Interviewer: The target is the bacterial UPF0301 protein KR76_08035, and the design is a 63-residue minibinder.

Target sequence: MSSEVRALAPGQLLLAAPELLDPNFADTVVLLLDVNDDGALGVVLNRPTALPVAEVLGEWGDVVEEPELLFQGGPVSTDGALAVALAAPGGEQAAGFQPLWDRIGLLDLDTPRELVEGTVDRLRIFAGYAGWGAGQLQAEIAEGSWYVVPGHVEDVFLGDTRDLRRQVLRRQPGDLALHATRPSDPELN

Starting design: RAFRAAYELDPERFSPRQRRLLRAGQRLFSPEVREALRAYFENKDPDDQEALAEFLRRALRRR

Structure prediction before any mutation:
């Protein structure tokens, strides 16, 4: 039983436990975008693709945070893009921005680029997402599939996400920090 | 020890709030891009995914 499954909240990170071997989630860091009694929605932060945003979404390639690549956000609805944005101060009010927590929200990519200028500080675009039905995420946490930790804005827009899981684990108190020294990648000693 | 993965969840089972967020926030790629991405994501081998991404990038640029 995961002892501290308190209220889950947007902005927390789900860290895949080493025992979670599903190829869609092994070694992932998932950002919770929304969560309530009826389910949860998230995106995988640390799976960049090799596909430049400019090639698949044109003008948005100039706006996204480095690397300017499309990220694989999860296995659901991979034929669609979700844009996670950090609004500039005051930009939370702009058309096309759906606030989630703090200055993080979803940007409607059908919004004219001209209306976005100056309202968005950082942007990352994900193909697909992760979703859980009622009670499902809580059950997976209770079975030990995920560690739940606070997220930081810098986690969402990190340039080199290969080290994200380890960086997040190392800043945690107690036993979670020990997991940062046990790589899921065989190349780490 | 196989965990059920979230990707098997029917998206229509999300809460009304989550479905509204997805409608407002998710934009479908163009049909050509969707076909290319389907091939990319259905390949489960990471090495093949990287090679396929390079191939698809060239195909999407087509000149």
């Amino acid at each position: 039983m995961s002892s501290e499954v308190r209220a889950l909240a947007p902005g927390q990170l789900l860290l895949a436990a080493p025992e979670l071997l599903d190829p869609n989630f092994a070694d992932t860091v998932v950002l919770l975008l929304d969560v309530n009694d009826d389910g949860a929605l998230g995106v995988v932060l640390n799976r960049p693709t090799a596909l430049p945003v400019a090639e698949v979404l044109g003008e948005w390639g100039d706006v996204v945070e480095e690397p300017e690549l499309l990220f694989q956000g999860g296995p659901v609805s991979t034929d669609g893009a979700l844009a996670v944005a950090l609004a500039a101060p005051g930009g939370e009010q702009a058309a096309g921005f759906q606030p989630l927590w703090d200055r993080i929200g979803l940007l409607d990519l059908d919004t004219p680029r001209e209306l976005v200028e100056g309202t968005v500080d950082r942007l990352r675009i994900f193909a697909g997402y992760a979703g859980w039905g009622a009670g499902q995420l809580q059950a997976e946490i209770a079975e030990g599939s995920w560690y739940v930790v606070p997220g930081h804005v810098e986690d969402v827009f990190l340039g080199d996400t290969r080290d994200l899981r380890r960086q997040v684990l190392r800043r945690q108190p107690g036993d979670l920090a020990l997991h940062a020294t046990r790589p899921s990648d065989p190349e780490l000693n | 020890r196989a965990f059920r993965a979230a990707y098997e969840l029917d998206p229509e089972r999300f809460s009304p709030r989550q479905r509204r967020l997805l409608r407002a926030g998710q934009r479908l790629f163009s049909p050509e891009v969707r076909e290319a991405l389907r091939a990319y994501f259905e390949n489960k081998d990471p090495d093949d995914q990287e090679a396929l991404a390079e191939f698809l990038r060239r195909a999407l640029r087509r000149r």

How does it sit?

Designer: Every structure and binding outcome here comes from computation, not from experiment. The binder's opening loop lies along target F25 and W132. Helix 1 meets a patch of strands around target D34, L41 and L82. The next loop pairs its backbone with target D79 and A81, placing binder F29 among target L57, L70 and A127. Helices 2 and 3 cover the region from target T49 to V56.

Interviewer: What does R4F/L9F/L60W do?

Designer: It is predicted to improve binding, and becomes the incumbent. Binder R4 only grazed target E140, whereas F4 packs against L20, E140 and W146 and makes a backbone hydrogen bond to E140. Binder F9 trades target G131 and W132 for G133, and W60, in helix 3, covers target E55 and V56. Binder F3 loses its packing, while R1 gains a salt bridge to target E143. Larger rings may bury more surface, but no single substitution can take the credit.

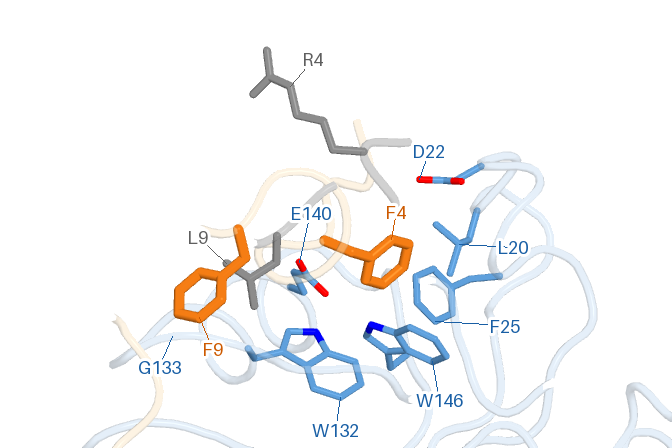
R4F and L9F near target L20, G133, E140 and W146, with the old binder laid onto the new pose, old side chains gray, new ones orange and target residues blue. Throughout, dashed lines are the polar contacts of just the one model drawn; the description keeps to bonds found in a majority of the models.

Interviewer: And L22Q/F29Y?

Designer: The modelled interaction gets much weaker, with no reliable pose. In the incumbent, binder L22 rests on target L41, L82 and Y129, and F29 sits against L57 and L70. Both substitutions add polar groups to greasy sites, a plausible cost, though either could be responsible.

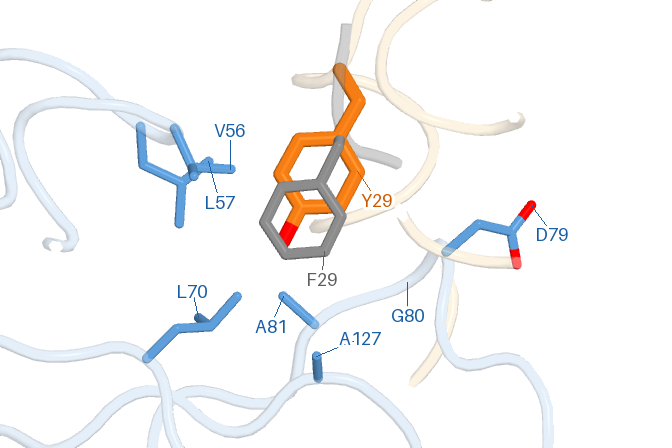
F29Y with target L57, L70, D79 and A127.

Interviewer: How about Y7P/F14L, in the opening loop?

Designer: That pair is predicted to be helpful and is carried forward. Binder P7 keeps the tyrosine's contact with target P75 but gives up N24. L14 touches target Y129 and G131, as the phenylalanine did. Binder F9 gains target V76, and Q18 adds a hydrogen bond to the backbone of target A40. Proline may steady the loop, but that is an inference.

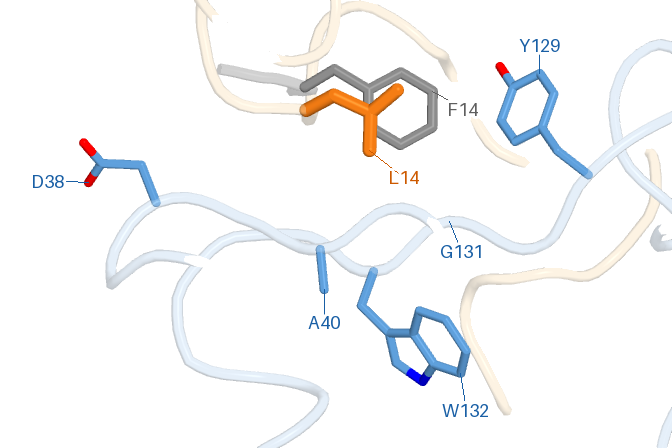
F14L beside target Y129 and G131.

Interviewer: What happens with L21E/F29V/L37F?

Designer: Predicted binding is greatly impaired, and the binder has no dependable placement. Binder L21 lay against target D34, Q98 and L100, so glutamate would put like charges together. Valine may be too short to replace F29, and a ring at binder 37 may crowd target L70. These explanations cannot be separated.

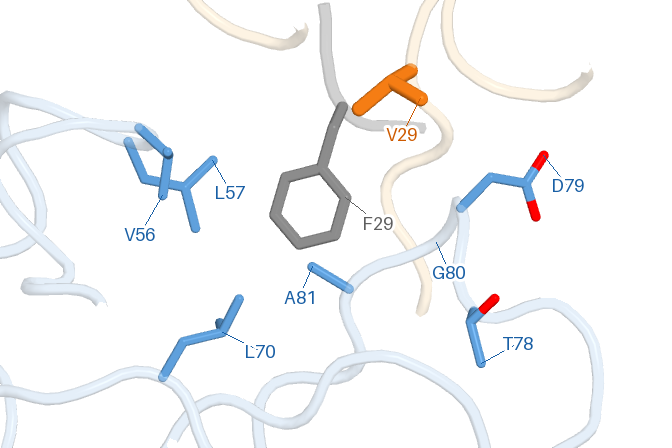
F29V with target L57, L70 and D79.

Interviewer: What does the round with F4T/F9Y/W60L show?

Designer: The modelled interaction gets weaker. Binder F4, which touches target Q136 in the incumbent, becomes a threonine with no lasting contact, and L60 only brushes target E55 and V56. Binder Y9 hydrogen-bonds to target D22 and N24 but leaves G131 and W132, while S15 loses its bond to target N36. The new polar contacts apparently do not repay the losses.

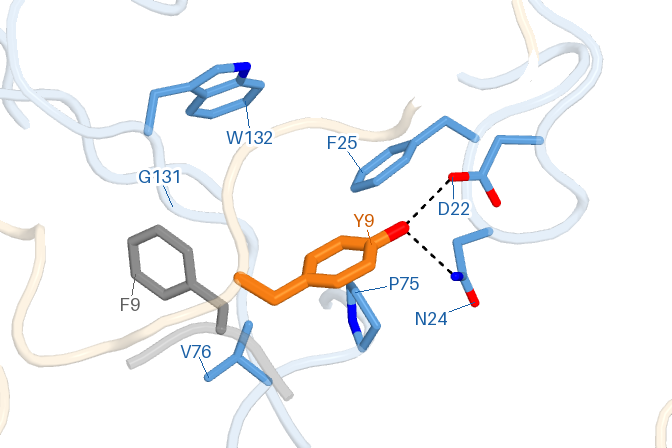
F9Y among target D22, N24, V76, G131 and W132.

Interviewer: And R17K/L21F, in helix 1?

Designer: It is predicted to be very harmful. Binder K17 lacks arginine's salt bridge to target D34. F21 reaches target L33, L41 and L106, but binder P7, L14 and S15 lose contacts with target P75, Y129 and N36. The bulkier ring may disturb neighbouring packing, so new contacts need not mean a better fit.

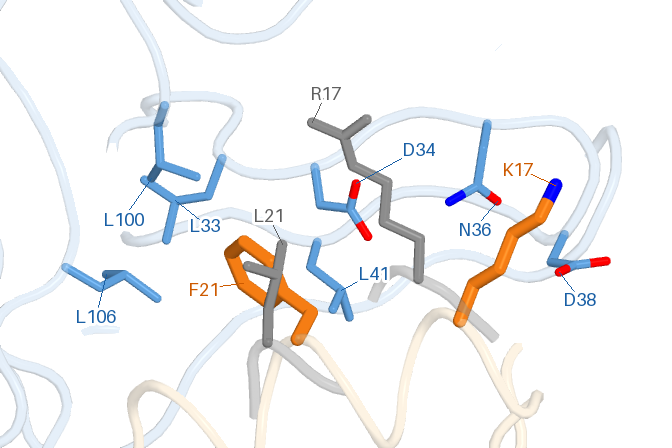
L21F and R17K near target L33, D34, L41 and L106.

Interviewer: Where does A5L/R17M lead?

Designer: To a much weaker modelled interaction. Binder A5 nestled against target F25, P75 and A130, with a backbone hydrogen bond to G131. Leucine holds none of these, which suggests the space suits a small residue. Binder M17 also loses target D34, so the blame may be shared.

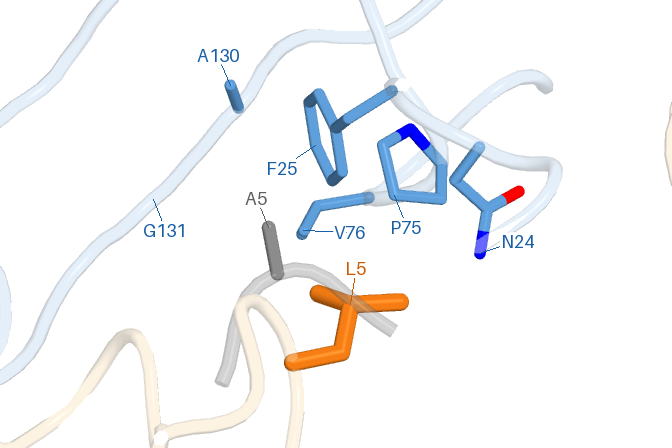
A5L with target F25, P75, A130 and G131.

Interviewer: What about F4L/F29I/E50M?

Designer: This combination is predicted to impair binding severely. Binder I29 keeps the backbone hydrogen bond to target D79 but loses L57, L70, A81 and A127. Binder L4 finds packing around target L20 and W146, and M50 stays as marginal as the glutamate was. The vacated pocket is the likeliest cause, suggesting that hydrophobicity without the ring's shape is insufficient.

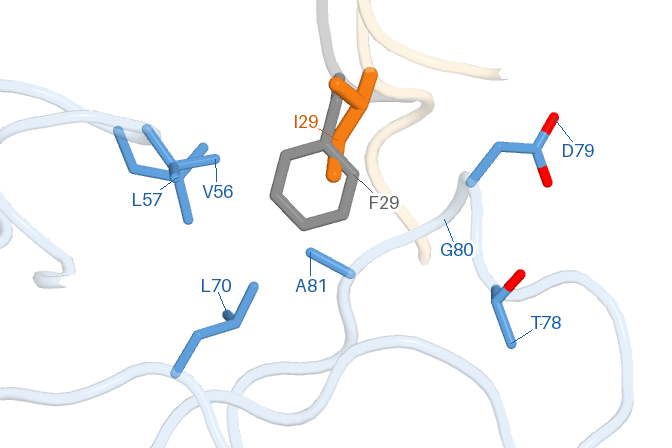
F29I with target L57, L70, D79 and A81.

Interviewer: How does F3A/F29Q/F41L fare?

Designer: The modelled interaction gets far weaker, and the pose shifts. Binder Q29 loses both the pocket and the backbone bond to target D79, merely skimming V56. In helix 2, L41 keeps target Q72 and T78 but drops T49 and A127. Binder A3 gives up target L20, E140 and S145. With all these rings removed together, their individual costs are unknown.

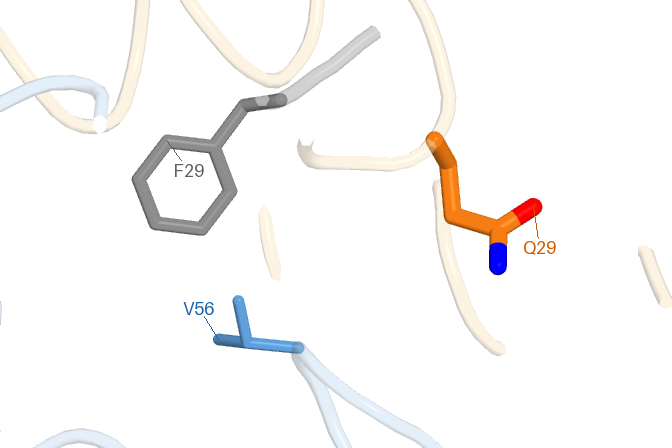
F29Q near target V56, with the old binder laid onto the new pose.

Interviewer: And the round with N43A/R57I?

Designer: It is predicted to improve binding greatly, and becomes the incumbent. Binder position 43 has no stable target contact before or after, though alanine may favor helix 2. In helix 3, R57 touched target E55, while I57 packs on both P52 and E55. Binder R61 now forms a salt bridge with E55. Nonpolar packing beside that charge pair may help, though these modest changes do not fully explain so large a gain.

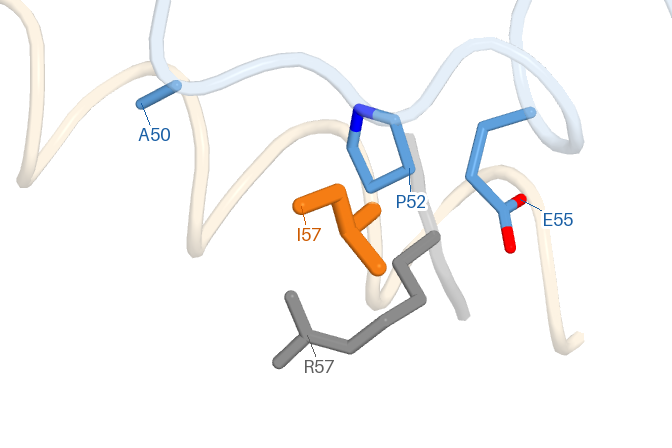
R57I beside target A50, P52 and E55.

Interviewer: What comes of L22T/F41Y?

Designer: Predicted binding gets much weaker. The shorter binder T22 retains target L41 and Y129 but loses L82. Binder Y41 hydrogen-bonds to the backbone of target A127, yet no longer packs on it or on T49. Binder Q18 also loses target A40. Both sites seem to prefer nonpolar packing, although neither substitution is tested alone.

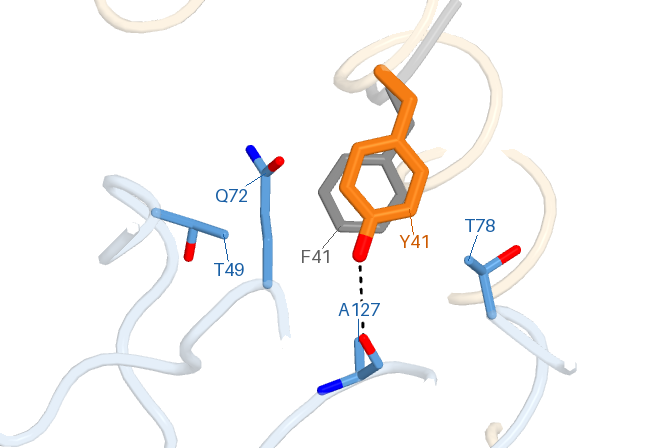
F41Y with target T49, Q72, T78 and A127.

Interviewer: And R13E/R17H?

Designer: It is predicted to be harmless, but brings no gain, so the incumbent stays. Binder position 13 only skirts target D38 and G133 with either charge. H17 loses the salt bridge to target D34, so that bridge looks dispensable. This points toward L21F and A5L as the trouble in the earlier rounds that changed R17, without proving it.

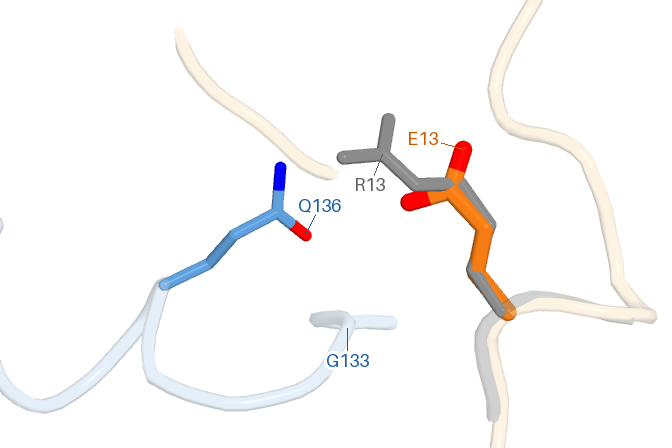
R13E near target G133 and Q136.

Interviewer: What does F3S/L28P change?

Designer: The modelled interaction stays about the same, and neither substitution is kept. Binder S3 loses target L20, E140 and S145, while P28 loosens the contact with target D79. These side chains apparently contribute little, which makes F3A an unlikely culprit in its earlier round.

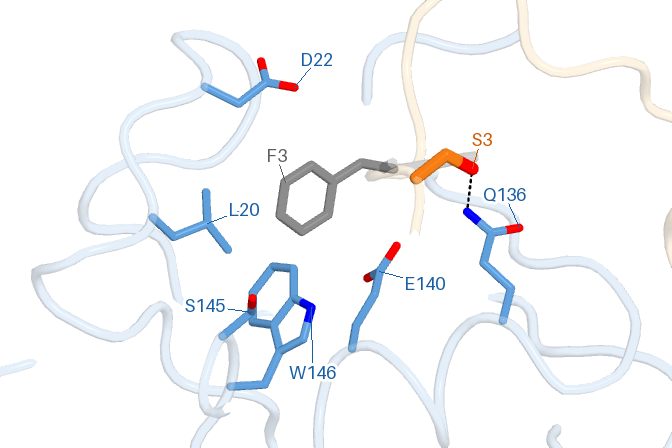
F3S with target L20, E140 and S145.

Interviewer: How about A2R/A6G?

Designer: Predicted binding is essentially unchanged, so the incumbent stands. Binder R2, previously an alanine without contacts, forms a salt bridge to target E143. Position 6 just grazes target N24 and P75 either way. A charge pair at a chain end may earn little because water competes for it.

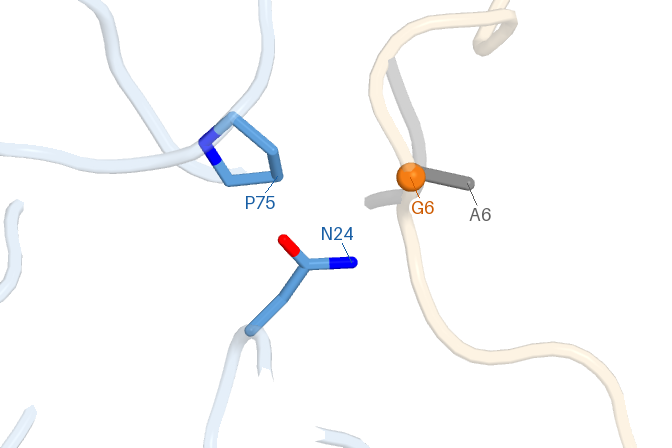
A6G near target N24 and P75.

Interviewer: And Q18T/G25F/K44R?

Designer: It is predicted to be very harmful, leaving no trustworthy pose. Binder Q18 hydrogen-bonded to target D34 and the backbone of G39 and A40, a span threonine probably cannot cover. Binder G25 lay close to target A81, L82 and L107, where a ring could clash. Binder K44 had no regular contact, so the other substitutions are the likelier causes.

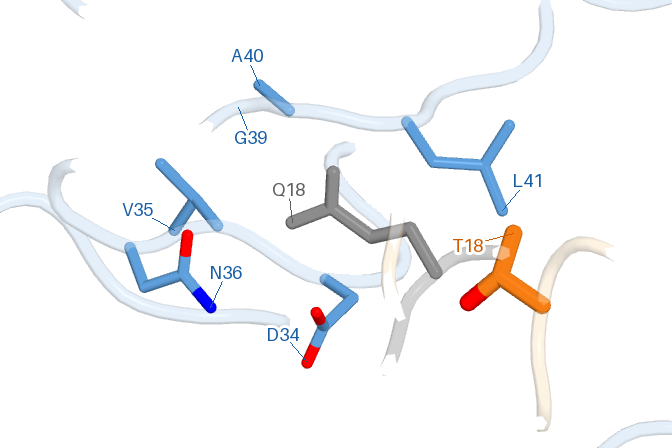
Q18T with target D34, G39 and A40, the variant laid onto the earlier design's pose.

Interviewer: Which design comes out best overall?

Designer: The one carrying R4F/Y7P/L9F/F14L/N43A/R57I/L60W. Its modelled interaction is much stronger than the start's, and its interface is confidently predicted.

Final design: RAFFAAPEFDPERLSPRQRRLLRAGQRLFSPEVREALRAYFEAKDPDDQEALAEFLIRAWRRR

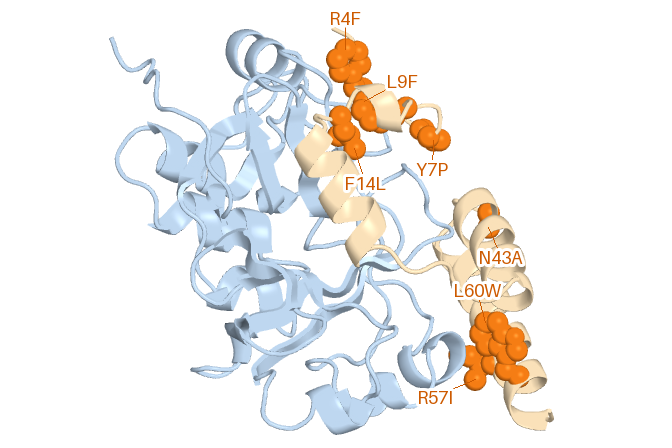
The final complex, target pale blue and binder pale orange, with side chains that differ from the start as orange spheres.

Interviewer: So what does this target want from a binder?

Designer: The predictions favor a preserved core: binder F29 against target L57 and L70, leucines at 21 and 22 on the strands, F41 by target T49 and A127, and Q18 bonding to target D34 and the nearby backbone. They also favor keeping binder positions 5 and 25 small. All of this is inferred from grouped substitutions.

Around that core, the favored binder has phenylalanines at 4 and 9, P7 and L14 in the opening loop, A43 in helix 2, and I57 and W60 over target P52 to V56, with R61 pairing with target E55. Binder positions 2, 3, 6, 13 and 28 look tolerant, and 17 accepts histidine. The predictions argue against shrinking the core side chains, making the nonpolar ones polar, forcing bulk into tight spaces, or trading snug packing for an extra hydrogen bond.